Side-chain swaps in an antibody Fv against cellular retinoic acid-binding protein 1

The binder, an antibody Fv, covered a helical stretch of cellular retinoic acid-binding protein 1 and the loops and strands beside it. On this surface, methionine, leucine and valine side chains lay among charged ones, notably arginine and lysine.

Target sequence: MPNFAGTWKMRSSENFDELLKALGVNAMLRKVAVAAASKPHVEIRQDGDQFYIKTSTTVRTTEINFKVGEGFEEETVDGRKCRSLATWENENKIHCTQTLLEGDGPKTYWTRELANDELILTFGADDVVCTRIYVRE

Starting Fv: VH: EVQLVQSGAEVKKPGSSVKVSCKASGGTDFIYLLSWVRQAPGQGLEWMGAIIPYRDLENYAQKFQGRVTITADESTSTAYMELSSLRSEDTAVYYCARNIYKRNDLPYWGQGTLVTVSS VL: NFMLTQPHSVSESPGKTVTISCTRSSGSIRSNDLQWYQQRPGSAPTTVIYEYSIRPSGVPDRFSGSIDSSSNSASLTISGLKTEDEADYYCQSDDDDRDVMVFGGGTKLTVL

The two are predicted to dock like this:
Amino acid sequence: MPNFAGTWKMRSSENFDELLKALGVNAMLRKVAVAAASKPHVEIRQDGDQFYIKTSTTVRTTEINFKVGEGFEEETVDGRKCRSLATWENENKIHCTQTLLEGDGPKTYWTRELANDELILTFGADDVVCTRIYVRE
Amino acid sequence: EVQLVQSGAEVKKPGSSVKVSCKASGGTDFIYLLSWVRQAPGQGLEWMGAIIPYRDLENYAQKFQGRVTITADESTSTAYMELSSLRSEDTAVYYCARNIYKRNDLPYWGQGTLVTVSS
Amino acid sequence: NFMLTQPHSVSESPGKTVTISCTRSSGSIRSNDLQWYQQRPGSAPTTVIYEYSIRPSGVPDRFSGSIDSSSNSASLTISGLKTEDEADYYCQSDDDDRDVMVFGGGTKLTVL
């Protein structure tokens, strides 16, 4: 069973600005958010289907605790509260659907996939997909 | 919930400068955009510029470039707009307004500050 | 570098429906989210629609927003018109290329 656990740093990012635009984030705010999110650190702890994921940037630290198959609360990339449900898409990939707790907005999801010793994170908002690739520290 | 309270009305002579303050209370976002928007009597809304205080990042409408300076003091939660070389057509109500990360509009506005430029 | 153009004024009777247009001069109306603000005399503007069609909490559902790609415009529609709706209305979008906000010229709504 692949092991997501460890400390990860981002190697590449594609379409993050486009993702924030799809989420309705103002252009000046996107400029700051893109710069602030350019060097995230990720700590993952995993025990079977139980996950703890901590993401740190210069402006923001987020922490989620979830068990695959059980709903949990978190925030979308742009900070809206949502109900999330992670499921195994395959043995190496988690797909997480998100439903806003309040208000309307684009449909969002994320995936986390282990491939070739890299952590591949995708964020989706409607038709826009952002891909971020992390390597072990 | 954010509240924005601006400094009081001012009467200025042509050629002088004015500095309007906007003090924020409430809110939890540390990445936000604070805009200055003016409205001459009987006229529409005119965006002047904005600042993101966290990064001290500002931008200005081309019309005001070189005459407007927008600053912020995070320790007092106060932003400032200074407009120099005042003319009679700068007579207007000046608003501060704040965009939050979760919305692509300006949900919070100050009460406005009347600046009158007269000889 | 685009402008947002609105009619100078519109009028309609109580109980009727009015539509206020906002036409973008260059680039697609869909390229940047569009907001609508209401400004009553002596007051700061308030948002009635954001992101083309979303109503903030507290805004009556008789306010609606839409877009028309063929005319490159957005519309604010107010049904069941009330005298309290008499105000100035502004559309607004961001200009991503210049990092600025663009306001329409404003529309004075008169309820007769």
């Amino acid at each position: 069973m692949p092991n997501f656990a460890g400390t990860w740093k981002m190697r590449s990012s594609e379409n993050f600005d486009e993702l924030l635009k799809a989420l309705g984030v103002n252009a000046m705010l996107r400029k700051v958010a893109v710069a602030a999110a350019s060097k995230p650190h990720v700590e993952i702890r995993q025990d079977g289907d139980q996950f703890y994921i901590k993401t740190s940037t210069t402006v923001r630290t987020t922490e989620i605790n979830f068990k695959v198959g059980e709903g949990f609360e978190e925030e979308t990339v742009d900070g809206r509260k949502c109900r999330s449900l992670a499921t195994w898409e395959n043995e190496n990939k988690i797909h997480c659907t998100q439903t806003l707790l309040e208000g309307d907005g684009p449909k969002t999801y994320w995936t986390r996939e282990l491939a070739n010793d890299e952590l591949i994170l995708t964020f989706g908002a409607d038709d826009v997909v952002c891909t971020r690739i992390y390597v072990r520290e | 919930e954010v509240q924005l309270v601006q400094s009081g009305a001012e009467v200025k002579k042509p050629g002088s400068s004015v500095k309007v303050s906007c003090k924020a209370s409430g809110g939890t976002d540390f990445i936000y955009l604070l805009s200055w928007v003016r409205q001459a009597p009987g006229q529409g809304l005119e965006w002047m510029g904005a600042i993101i205080p966290y990064r001290d990042l500002e931008n200005y409408a081309q019309k005001f470039q070189g005459r407007v300076t927008i600053t912020a003091d995070e320790s007092t939660s106060t932003a400032y707009m200074e407009l120099s070389s005042l003319r009679s057509e700068d007579t207007a109500v000046y608003y501060c307004a704040r965009n939050i990360y979760k919305r692509n509009d300006l949900p919070y506005w100050g009460q406005g500050t009347l600046v009158t430029v007269s000889s | 570098n685009f402008m947002l153009t609105q009619p100078h004024s519109v009028s309609e009777s109580p109980g009727k429906t009015v539509t206020i247009s906002c036409t973008r001069s260059s680039g697609s109306i869909r390229s940047n989210d569009l907001q609508w603000y209401q400004q009553r005399p002596g007051s700061a503007p308030t948002t009635v629609i954001y992101e083309y069609s979303i109503r903030p909490s507290g805004v009556p559902d008789r306010f609606s927003g839409s877009i028309d790609s063929s005319s490159n415009s957005a519309s604010l529609t107010i049904s069941g018109l009330k005298t309290e709706d008499e105000a100035d209305y502004y559309c607004q979008s961001d200009d991503d290329d210049r990092d600025v906000m663009v306001f329409g010229g404003g529309t004075k709504l008169t309820v007769l």

Residues are numbered sequentially along each chain, not by an antibody scheme. All structures and outcomes here are a model's predictions, plausible but untested by experiment. Each mutant was made from and compared with the current lead, initially the starting Fv.

Heavy-chain N59K, in CDR-H2, was less likely to bind, by the model. The asparagine had rested against target M28, and the lysine mutant could not be placed reliably. A long, charged side chain may have been a poor neighbour for methionine.

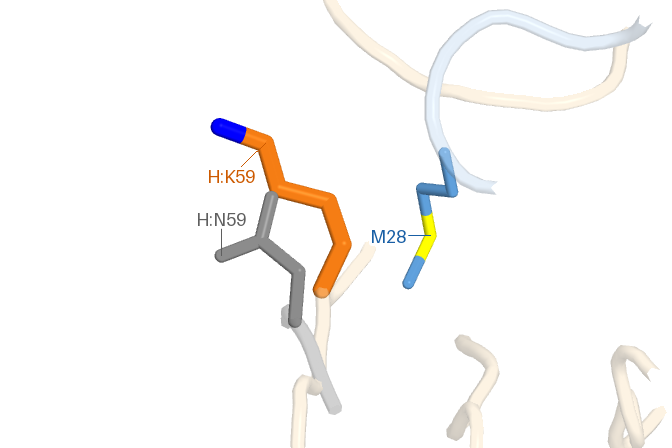
Heavy-chain N59K beside target M28, with the old side chain gray, the new one orange and the target's residues blue. Here and below, any dashes link polar atoms that lie close in one sampled model; the text counts only contacts that most of the models share.

With light-chain D96R, in CDR-L3, predicted binding was reduced. The aspartate had touched target A27 and formed a salt bridge with target R30. The mutant's pose was uncertain, but reversing the charge presumably turned that attraction into repulsion.

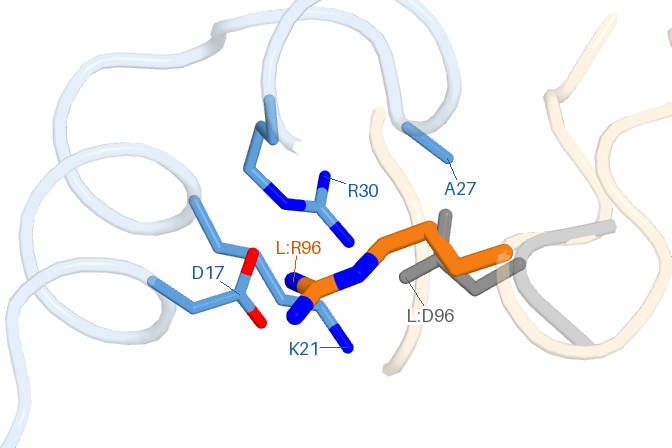
Light-chain D96R, laid onto the earlier design's pose, with target D17, K21, A27 and R30.

Heavy-chain I100T, in CDR-H3, was inferior by the score. The isoleucine had only grazed target L29, and the model settled on no clear pose with the smaller, more polar threonine. So faint a contact did not explain the loss.

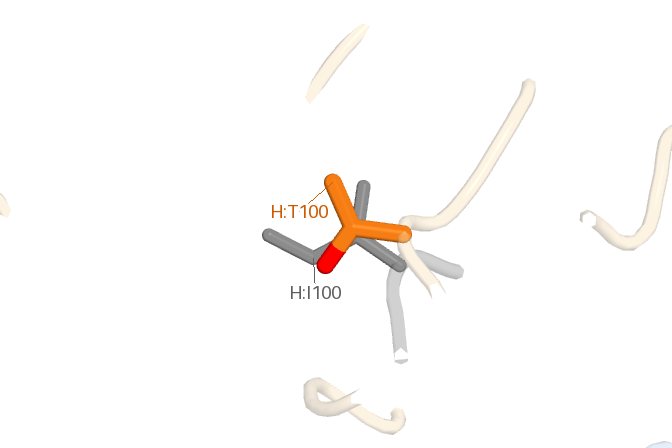
Heavy-chain I100T, with no target residue near enough to draw.

Light-chain I54N, in CDR-L2, was predicted to boost binding. The isoleucine had made no lasting contact, whereas the asparagine lay against target G103 and D104 and hydrogen-bonded to the latter's backbone. An amide can pair with exposed loop backbone as a hydrocarbon cannot, which probably accounted for the gain. This mutant became the current lead.

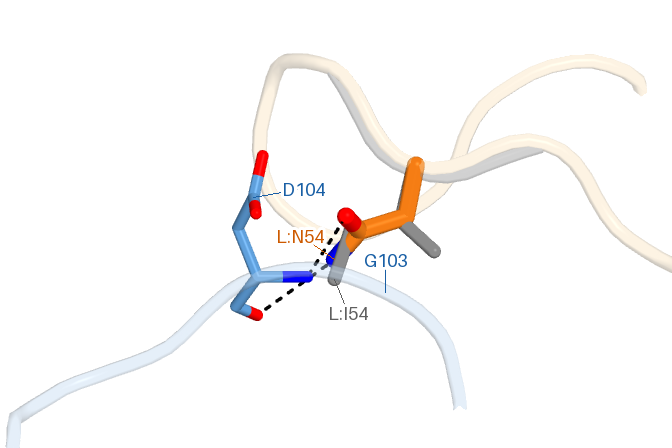
Light-chain I54N with target G103 and D104, the old binder laid onto the new pose.

Heavy-chain L33V, in CDR-H1, was predicted to bind far more weakly. The leucine had nestled against M28 and L29 on the target helix, and the mutant had no dependable pose. Valine is also hydrophobic, but it is shorter and branches nearer the backbone, so reach and shape seemed to matter.

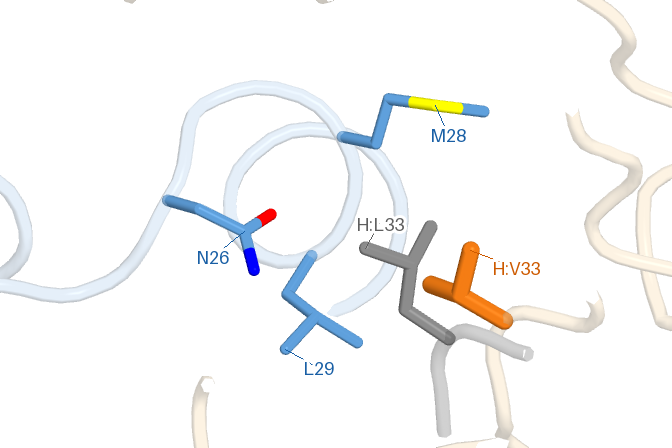
Heavy-chain L33V with target N26, M28 and L29.

In the same loop, heavy-chain I31V was predicted to diminish binding. The isoleucine had contacted target V32. The valine touched both V32 and V59 of the target, and heavy-chain N104 gained a hydrogen bond to the backbone of target N26. These added contacts left the decline unexplained.

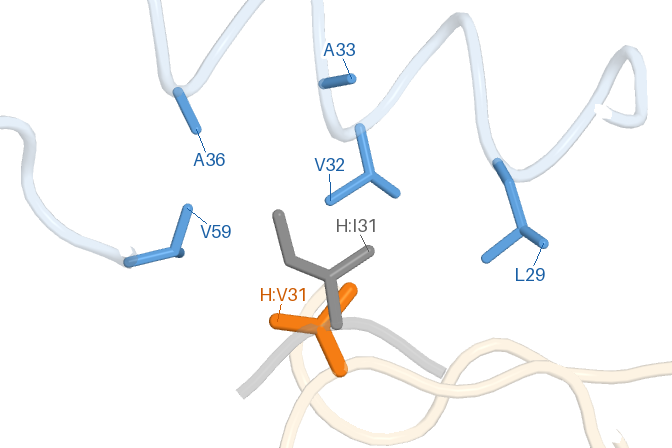
Heavy-chain I31V with target L29, V32, A33, A36 and V59.

Light-chain D96L was far less likely to bind, by the model. It removed the aspartate that met target A27 and R30, and no trustworthy pose emerged. Since both a neutral and a positive replacement had lost ground, the salt bridge itself was probably valuable. Why leucine cost so much was unclear.

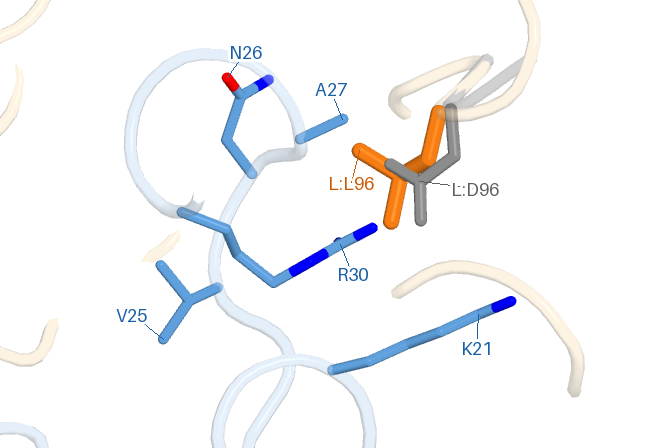
Light-chain D96L, laid onto the earlier design's pose, with target K21, V25, N26, A27 and R30.

For light-chain D99G, also in CDR-L3, predicted binding was reduced. The aspartate had leaned on target M28 and formed a salt bridge with target K31, while glycine merely brushed M28. Losing both the charge pair and the packing was the likely cause.

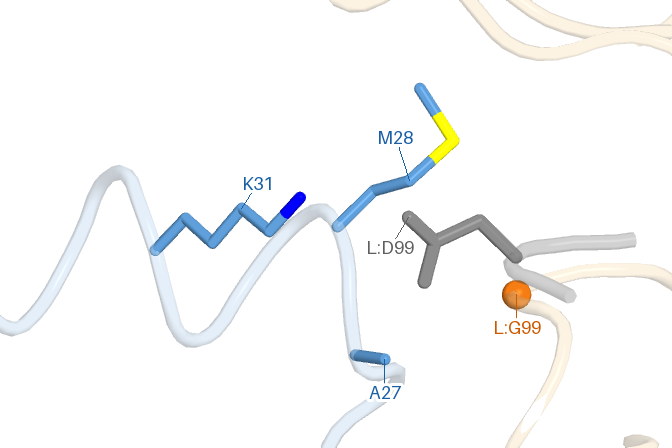
Light-chain D99G with target A27, M28 and K31.

The CDR-H3 swap heavy-chain N104P was inferior by the score. Proline kept the asparagine's contact with target G24 but not its hydrogen bond to that residue's backbone. Elsewhere, light-chain D96 gained a salt bridge with target K21, and heavy-chain F30 left target V59. Proline cannot donate a hydrogen bond and restricts a loop's shape, and either may have hurt.

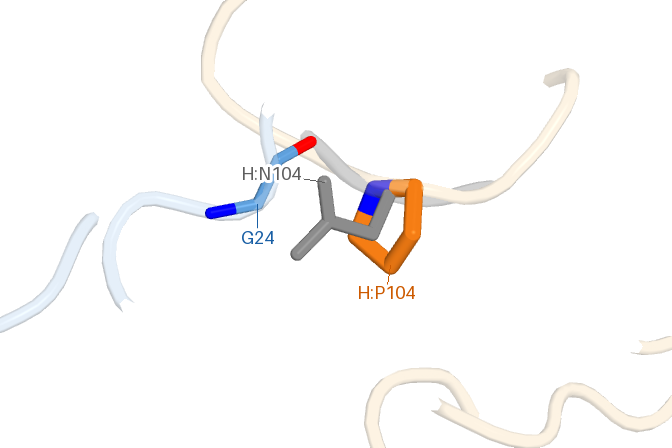
Heavy-chain N104P with target G24, the old binder laid onto the new pose.

Heavy-chain Y101W, in the same loop, was predicted to bind more weakly. On the target, the tyrosine had hydrogen-bonded to R60 and the backbone of V77 while lying against D78. Tryptophan instead touched target A33. The bulkier ring, lacking a hydroxyl, apparently could not keep those polar contacts.

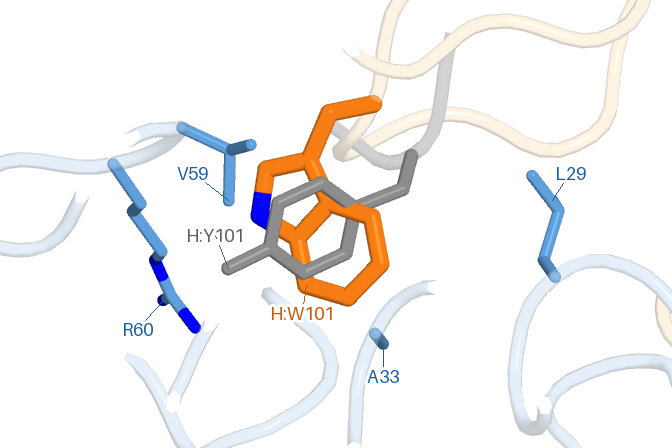
Heavy-chain Y101W with target L29, A33, V59 and R60, the old binder laid onto the new pose.

Heavy-chain A50D, in CDR-H2, was predicted to diminish binding. Both residues only skimmed target M28, but CDR-H3 contacts shifted. Heavy-chain Y101 met target A33, heavy-chain N104 lost its packing against target G24, and heavy-chain K102 came near the like charge of target R60. That repulsion, or the cost of a carboxylate beside methionine, may have been responsible.

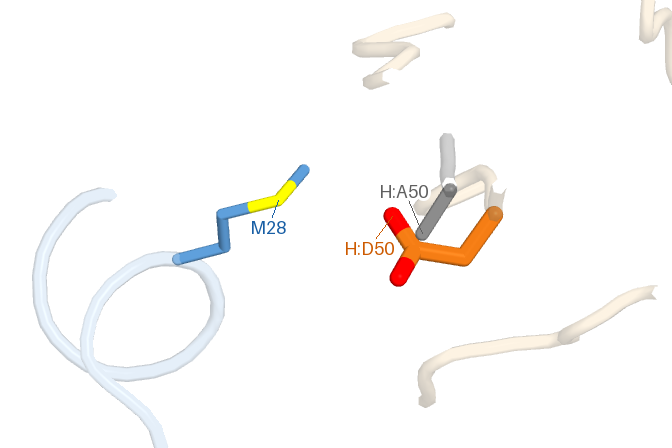
Heavy-chain A50D with target M28.

Heavy-chain N99S, in CDR-H3, left the Fv less likely to bind, by the model. The asparagine had lightly touched target N26 and L29, and the shorter serine grazed only N26. This marginal difference offered little explanation.

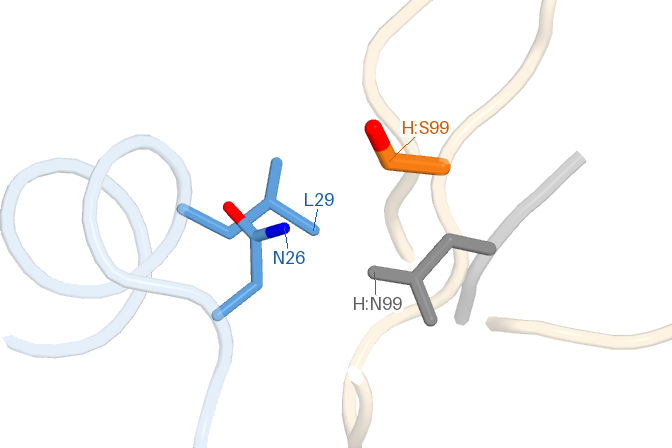
Heavy-chain N99S with target N26 and L29.

With light-chain R55K, in CDR-L2, predicted binding was essentially unchanged. Neither side chain engaged the target consistently, and the swap preserved the positive charge. The current lead kept its arginine.

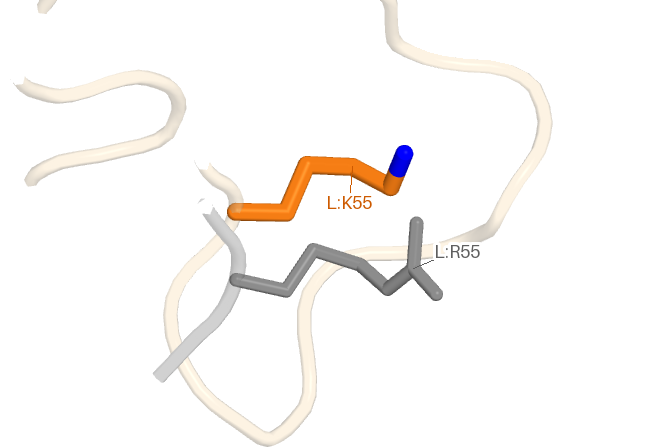
Light-chain R55K, with no target residue near enough to draw.

Heavy-chain K102L, in CDR-H3, was predicted to bind far more tightly. The lysine had touched target G79, whereas leucine settled against target V25 and D78. Heavy-chain Y101 gained packing against target R60, and heavy-chain N104 gained hydrogen bonds to the backbone and side chain of target N26. Packing was lost between heavy-chain I52 and target L29, and between heavy-chain N104 and target G24. Leucine probably suited the nonpolar surface at V25 while removing a positive charge from the neighbourhood of target R60 and R80. The swap joined light-chain I54N in the current lead.

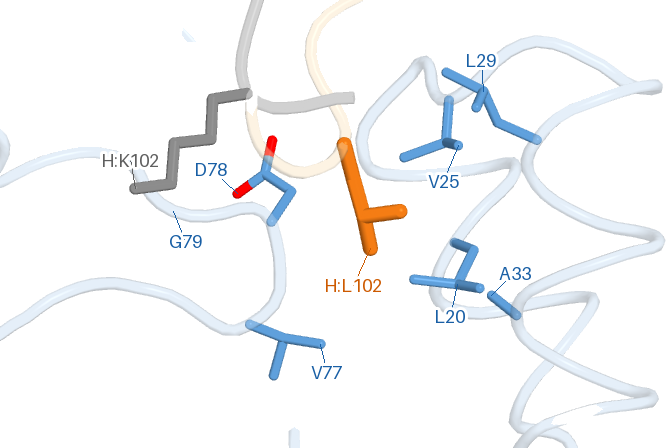
Heavy-chain K102L with target L20, V25, L29, A33, V77, D78 and G79.

Heavy-chain F30K, in CDR-H1, was superior by the score. Lysine kept the phenylalanine's contact with target V59 and added a hydrogen bond to the backbone of target T58. Heavy-chain D29 formed a salt bridge with target R60, heavy-chain I52 regained target L29, and light-chain E51 no longer sat near the like charge of target D78. The benefit may have come from the new hydrogen bond, these wider adjustments or both. This swap was also kept.

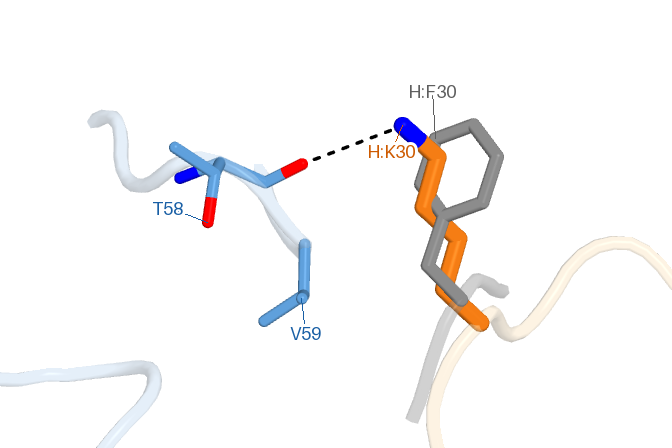
Heavy-chain F30K with target T58 and V59.

The best design overall combined heavy-chain F30K/K102L with light-chain I54N. Its predicted binding was greatly improved over the start, and its interface was modelled with confidence.

Final Fv: VH: EVQLVQSGAEVKKPGSSVKVSCKASGGTDKIYLLSWVRQAPGQGLEWMGAIIPYRDLENYAQKFQGRVTITADESTSTAYMELSSLRSEDTAVYYCARNIYLRNDLPYWGQGTLVTVSS VL: NFMLTQPHSVSESPGKTVTISCTRSSGSIRSNDLQWYQQRPGSAPTTVIYEYSNRPSGVPDRFSGSIDSSSNSASLTISGLKTEDEADYYCQSDDDDRDVMVFGGGTKLTVL

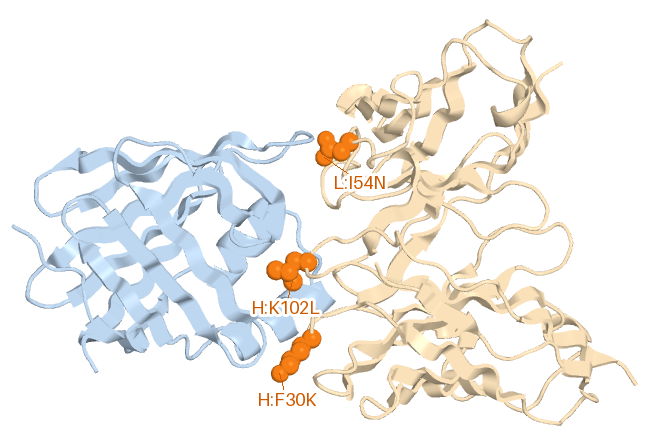
The whole final complex, with the target pale blue, the binder pale orange and the side chains that differ from the start as orange spheres.

The predictions favored a hydrophobic centre with well-matched polar contacts around it. Heavy-chain I31, L33, I52 and L102 covered the target patch of V25, M28, L29, V32 and A33. Leucine was strongly preferred over valine at heavy-chain 33 and over lysine at heavy-chain 102. Acidic side chains were favored at light-chain 96 and 99, opposite target R30 and K31. Hydrogen bonds to target loop backbone came from asparagines at light-chain 54 and heavy-chain 104 and from lysine at heavy-chain 30, while tyrosine at heavy-chain 101 suited the area around target R60 and D78.

By the model, the changes to avoid were shortening the aliphatic side chains over the helix, removing either acid at light-chain 96 and 99, charging heavy-chain 50 or 59 near target M28, and putting tryptophan at heavy-chain 101 or proline at heavy-chain 104. Heavy-chain N99 and I100 were also preferred to the smaller residues tried, although they scarcely reached the target.